Mutating a nanobody against an AsnC/Lrp-family domain

The target is the transcription regulator AsnC/Lrp ligand binding domain-containing protein from Nanoarchaeota: MIEAYILVNVKPGKEKDLVENLTKEIGNSLISADIVYGEYDVILKVRIESFNELRNTVVEKIRKLDYVERTITLIVAS

The starting nanobody, numbered sequentially along the chain: DVQLQESGGGLVQAGGSLRLSCAASGSVSDFIAMGWWRQAPGKEREFVARIVSSGDTNLADSVKGRFTISIDSAENTLALQMNRLKPEDTAVYYCFAIGYRTYWGQGTQVTVSS

This is the structural model for those sequences.
Amino acid sequence: MIEAYILVNVKPGKEKDLVENLTKEIGNSLISADIVYGEYDVILKVRIESFNELRNTVVEKIRKLDYVERTITLIVAS
Amino acid sequence: DVQLQESGGGLVQAGGSLRLSCAASGSVSDFIAMGWWRQAPGKEREFVARIVSSGDTNLADSVKGRFTISIDSAENTLALQMNRLKPEDTAVYYCFAIGYRTYWGQGTQVTVSS
């Protein structure tokens, strides 16, 4: 299992839409979701089986949403 | 800020039942979702159950048919009814709630003896 943080920028006002979508789509992997102030709008923490699954199942689903502008993935060092 | 308080954990014999509750300092209907994760000794946390604001539920395969998640509007609590408990259900059970951020409870111990 791998844990990662994903920092996301969304169009203004879409922060809750992102959190709601991800709760439904990846909820079993979603440890936490926080709407924040600062350079990024939402911080996600996920736990998933592999790097490939993180990229292909979680990060790509996030990036495909039309209101997502930017993502950065930080993998938790063990 | 929101605080979550779990209750209802304890020691129970295999085949028995427990009902966990999670009280929130705000209205439980205001969250996008609420649910439970658990962590057994020496294991990673695992998802147990989630209920979203629409009322839809999702349960882990290992607990389907035995556990039920619900909102208790009268008590303003999230509940987890756990039936036909097995020793492998022994864990600390953590309540979570998703609003503008994710809130976690401190956890409640459930121990299922043979």

All structures and binding effects here are computed predictions, not measurements.

Design 1. Ile98Leu, in the binder's CDR3, is predicted to weaken binding. Ile98 only grazes target Val19 and Thr23, yet with leucine the complex cannot be placed reliably. Such light contacts do not explain the result. The starting nanobody remains the working design.

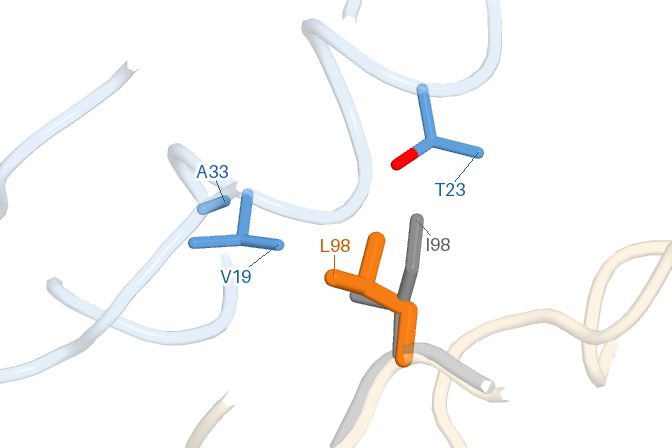
Ile98Leu near target Val19, Thr23 and Ala33, with the old side chain gray, the new one orange and target residues blue. Here and below, any dashes link polar atoms that lie close in one sampled model; the text counts only contacts that most of the models share.

Design 2. Ile32Asn, Arg50His and Arg101Lys together rank worse and are dropped. Ile32 in CDR1 rests on the target helix at Val19 and Glu20. Arg50 in CDR2 lies against target Thr23 and Gly27, hydrogen bonding to the Gly27 backbone, while Arg101 in CDR3 contacts target Asp34. The variant's pose is uncertain, and no single mutation can be blamed.

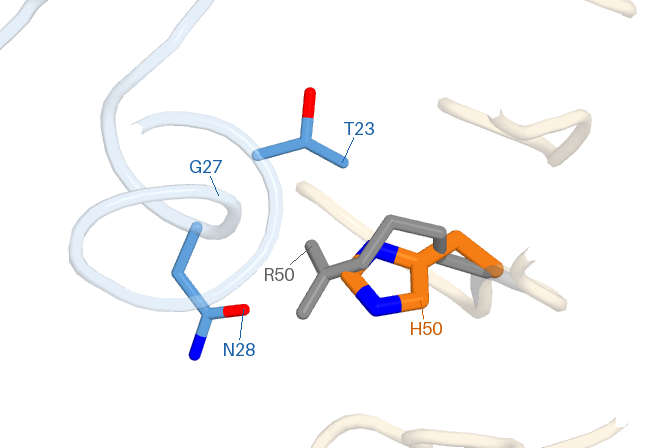
Arg50His, overlaid on the earlier pose, with target Thr23, Gly27 and Asn28.

Design 3. Combining Ile32Thr, Arg50His and Thr102Val is expected to hurt, so the working design stands. Thr102 in CDR3 runs along a target strand, touching Ser32 and hydrogen bonding with Ala33 and Asp34. Valine has a similar shape but lacks the hydroxyl that can bond to the Ala33 backbone. That may matter, though no dependable pose emerges and the other mutations could contribute.

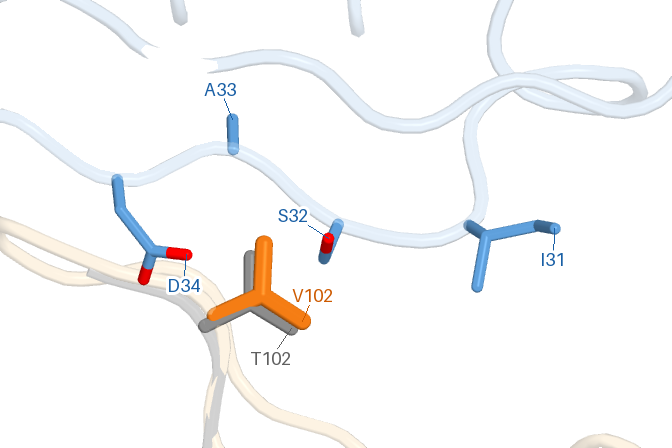
Thr102Val, overlaid on the earlier pose, beside target Ile31 to Asp34.

Design 4. Ala33Ser with Val52Asp is predicted to improve binding. Both original side chains merely brush target Thr23. Now Ser33 in CDR1 sits against it, and Asp52 in CDR2 forms a salt bridge with target Lys24. Framework Trp37 and Glu44 also gain packing against target Arg47. Charge pairing and a closer fit plausibly both contribute, and this becomes the working design.

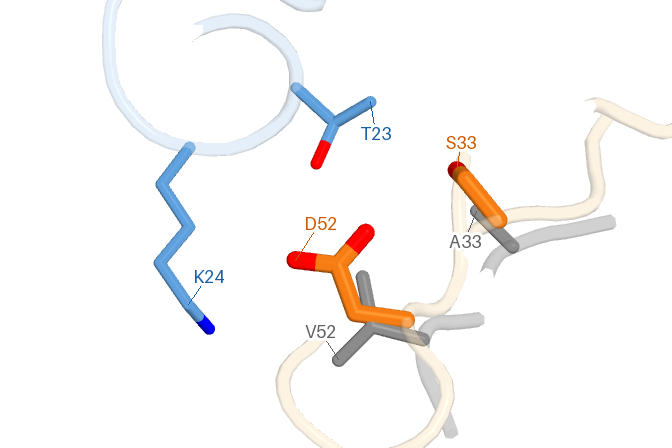
Val52Asp and Ala33Ser with target Thr23 and Lys24.

Design 5. Tyr100Met ranks better and is carried forward. This CDR3 position keeps its main-chain hydrogen bond with target Ile35, and methionine adds side-chain contact with the same residue. A flexible, nonpolar chain may settle beside Ile35 more easily than a rigid ring.

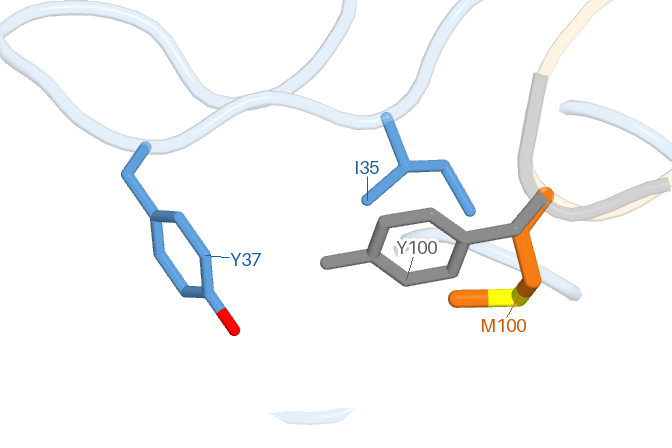
Tyr100Met with target Ile35 and Tyr37.

Design 6. Ser33Ala plus Asp52Leu is expected to reduce affinity and is not kept. Ala33 scarcely reaches target Thr23. Leu52 touches Thr23 and Lys24 but cannot pair with the lysine's charge, and binder Asp56 loses its salt bridge to Lys24 too. Trp37 also slips off target Arg47. New contacts, from Met100 to target Lys16 and from Thr102 to the target Ala33 backbone, apparently do not compensate.

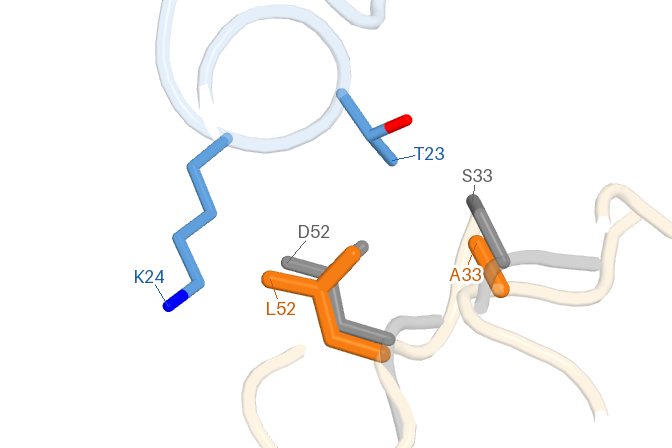
Asp52Leu and Ser33Ala with target Thr23 and Lys24.

Design 7. Arg50Ile alone ranks far worse and is discarded. In the working design, Arg50 lies across target Gly27 and hydrogen bonds to the Thr23 backbone and to Asn28. Isoleucine has neither that reach nor any side-chain donor, which probably explains why the model finds no convincing complex.

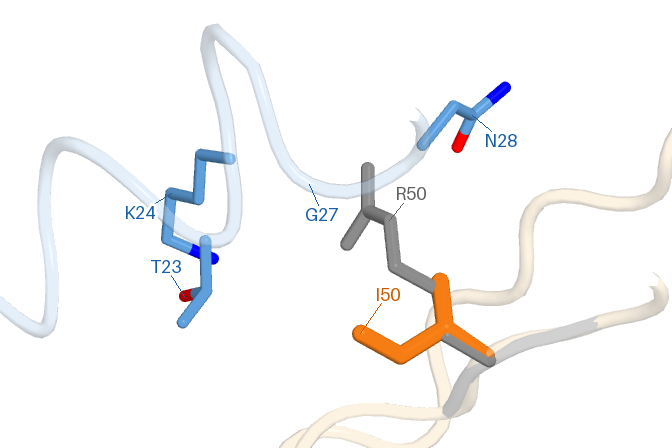
Arg50Ile, overlaid on the earlier pose, with target Thr23, Lys24, Gly27 and Asn28.

Design 8. Asn58Asp and Thr102His are predicted to impair binding severely, and neither is kept. Asn58 in CDR2 hydrogen bonds to target Asn28, and aspartate replaces its amide donor with a negative charge. Histidine puts a ring where Thr102 fits closely against the target strand. With the pose unresolved, either could be responsible.

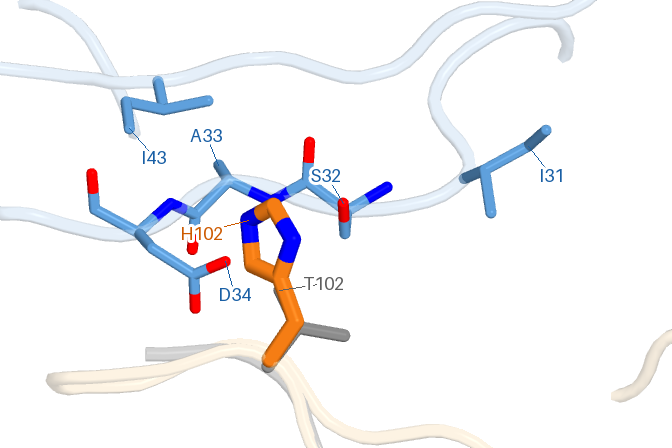
Thr102His, overlaid on the earlier pose, with target Ile31 to Asp34 and Ile43.

Design 9. The pair Ser33Thr and Thr102Tyr ranks much worse, leaving the working design unchanged. Threonine adds a methyl group where Ser33 already meets target Thr23, and tyrosine is far larger than the Thr102 beside target Ser32. Crowding at either site is plausible, but there is no trustworthy pose to confirm it.

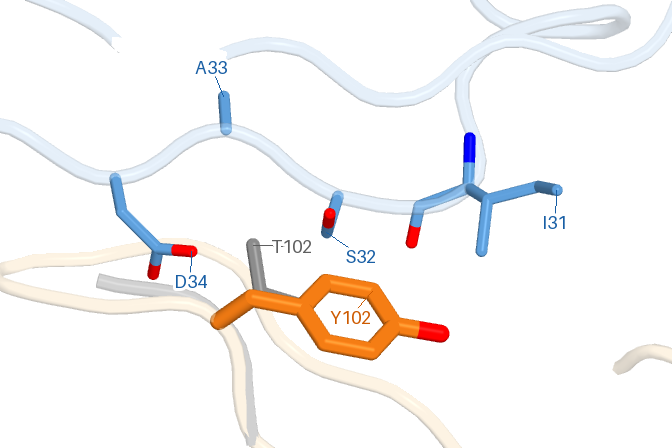
Thr102Tyr, overlaid on the earlier pose, beside target Ile31 to Asp34.

Design 10. Arg50Gln is expected to hurt badly and is set aside. Glutamine can donate hydrogen bonds, yet the binding arrangement is no longer well defined. Polarity alone seems insufficient: spanning the target Thr23 backbone and Asn28 may take arginine's length and broad guanidinium group.

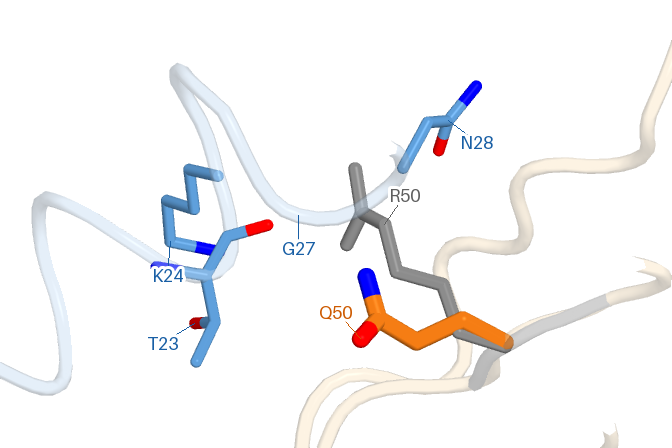
Arg50Gln, overlaid on the earlier pose, with target Thr23, Lys24, Gly27 and Asn28.

Design 11. Arg101Lys with Thr102Asp is predicted to weaken binding greatly, so both are dropped. Lysine preserves the positive charge where Arg101 meets target Asp34. Aspartate, however, brings a negative charge near that acid and cannot replace threonine's hydroxyl as a donor. That makes it the likelier culprit, although the mutations are not separated and the pose is unreliable.

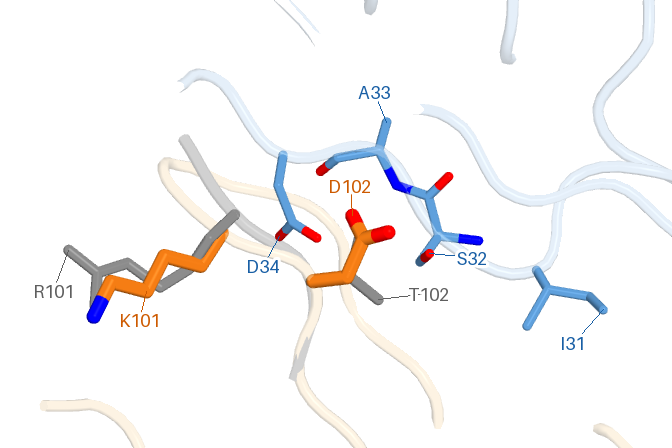
Thr102Asp and Arg101Lys, overlaid on the earlier pose, beside target Ile31 to Asp34.

Design 12. Ser33Gly ranks far below the working design, which stays. Glycine removes the side chain touching target Thr23, and the complex is no longer placed with confidence. Since alanine supports a pose with hardly any contact there, extra flexibility in CDR1 may matter more than the missing contact.

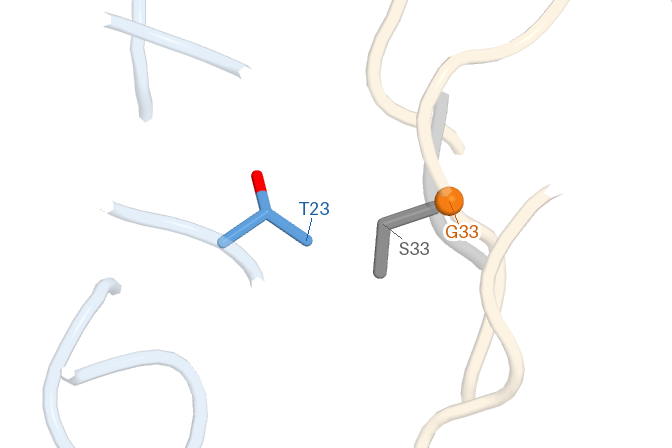
Ser33Gly with target Thr23.

Design 13. Arg50His and Gly99Ser together are expected to reduce affinity and are not retained. His50 keeps the hydrogen bond to the target Thr23 backbone and rests on that residue, but loses Gly27 and Asn28. Position 99 in CDR3 just trades a faint touch on target Val19 for one on Ile35. The likelier cost is that histidine does only part of arginine's job.

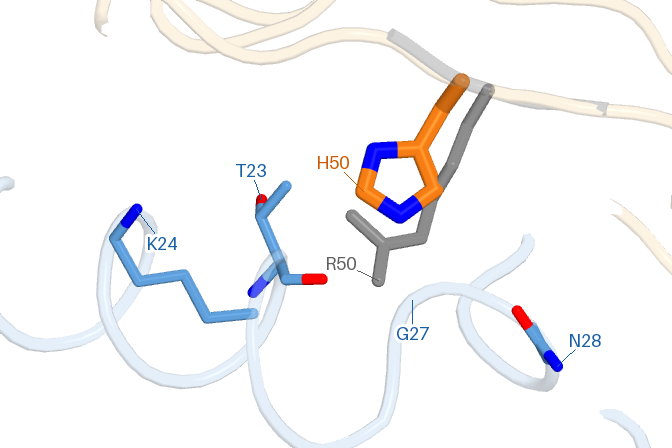
Arg50His with target Thr23, Lys24, Gly27 and Asn28.

Design 14. Ile32Leu, Ser33Arg and Thr102Ser rank much worse as a set, and all are discarded. Leucine reshapes a side chain that now covers target Lys16, Val19 and Glu20. Arginine is very large for Ser33's spot against target Thr23, while Ser102 keeps threonine's hydroxyl but loses its methyl. No credible pose is available to distinguish these effects.

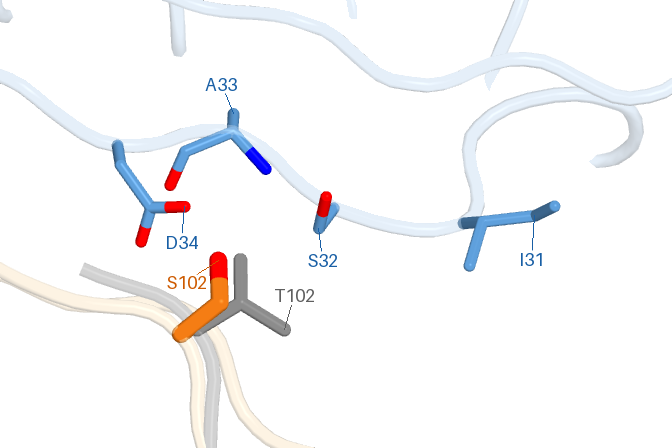
Thr102Ser, overlaid on the earlier pose, beside target Ile31 to Asp34.

Design 15. With Arg50Lys, Asp52Tyr and Ile98Pro, binding is predicted to weaken sharply, so the working design holds. Lysine keeps Arg50's charge without its spread of donors, and tyrosine gives up the salt bridge to target Lys24. Proline constrains the backbone where Ile98 skims target Val19, Thr23, Leu30 and Ala33. Any of these could underlie the ill-defined pose.

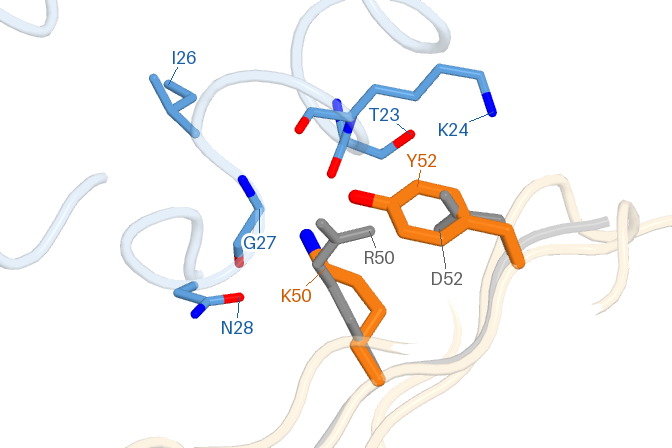
Asp52Tyr and Arg50Lys, overlaid on the earlier pose, with target Thr23, Lys24 and Ile26 to Asn28.

Design 16. Asp52Ile plus Gly99Ser ranks worse and is left behind. Ile52 touches target Lys24, but the lysine's salt bridges to binder positions 52 and 56 disappear. Ser99, like glycine, hardly contacts target Val19. Arg50 gains packing on target Thr23 and Thr102 gains a main-chain bond with target Ala33, yet as in design 6, these gains seem not to offset the lost charge pairing.

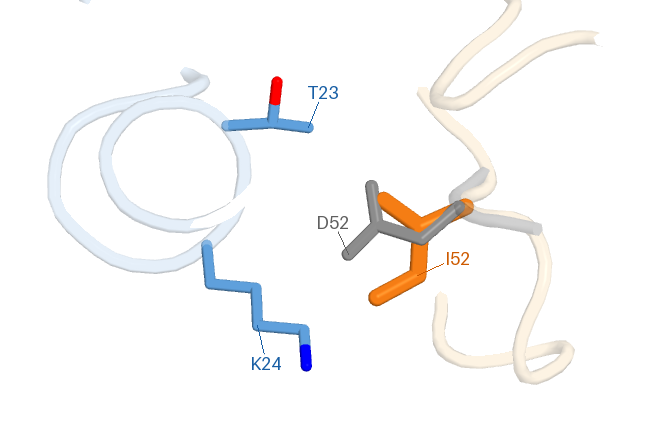
Asp52Ile with target Thr23 and Lys24.

Design 17. Ser53Lys, Ser54Trp and Met100Asn together are predicted to strengthen binding and become the working design. In CDR2, Ser53 has no consistent contact, whereas Lys53 lies against target Glu20 and forms a salt bridge with it. Ser54 only grazes target Lys24, while Trp54 covers Glu20, Thr23 and Lys24. Asn100 keeps the main-chain bond to target Ile35 but loses methionine's packing. Asp52 replaces Ser33 against Thr23, and neither Asp52 nor Asp56 still pairs with Lys24. The wider helix coverage probably outweighs these losses, though no mutation is tested alone.

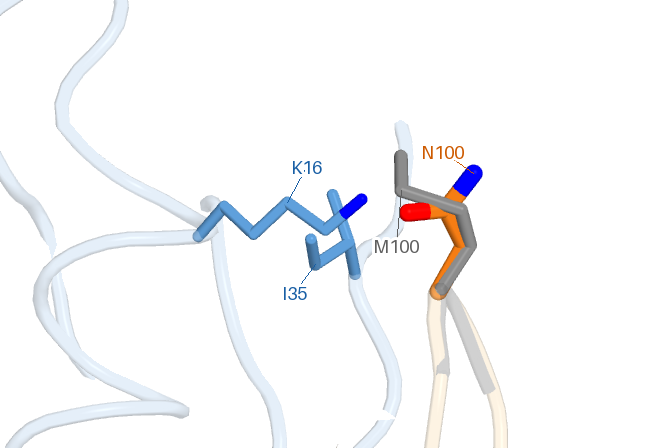
Met100Asn with target Lys16 and Ile35.

Design 17 is the best overall, ranking far better than the start, and its interface is modelled with confidence. It carries Ala33Ser, Val52Asp, Ser53Lys, Ser54Trp and Tyr100Asn: DVQLQESGGGLVQAGGSLRLSCAASGSVSDFISMGWWRQAPGKEREFVARIDKWGDTNLADSVKGRFTISIDSAENTLALQMNRLKPEDTAVYYCFAIGNRTYWGQGTQVTVSS

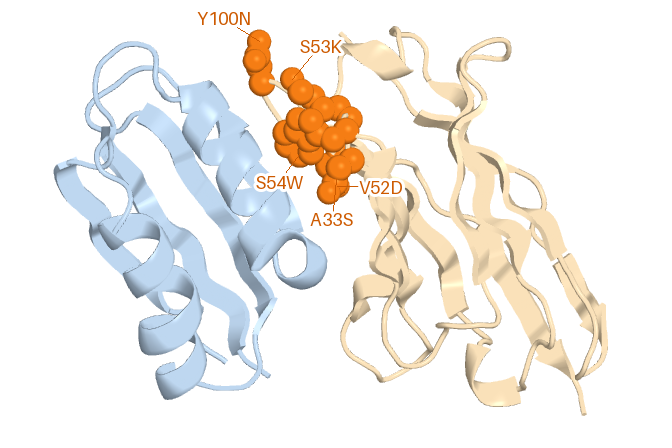
The final complex, with the target pale blue, the binder pale orange and side chains that differ from the start as orange spheres.

On the target helix, the predictions favor nonpolar Ile32 across Lys16 to Thr23, a small residue such as serine at binder position 33, and Arg50 reaching the Thr23 backbone, Gly27 and Asn28. They also favor Asp52 over the aliphatic replacements, although its salt bridge is dispensable once Lys53 pairs with target Glu20 and Trp54 covers the neighboring surface.

Along the target strand, they favor preserving CDR3's hydrogen bonds to Ala33, Asp34 and Ile35. Position 100 accepts varied side chains because it bonds through its backbone. Thr102 looks worth keeping, though it only ever changes alongside other residues. The framework contributes too, with Trp37 and Trp104 on target Ile31, Phe47 on Asn28, and salt bridges from Glu44 to target Arg47 and from Arg45 to target Glu3.

The clearest things the predictions advise against are swapping Arg50 for isoleucine or glutamine, putting glycine at 33, and changing Ile98, which ends up against target Leu30, even to leucine.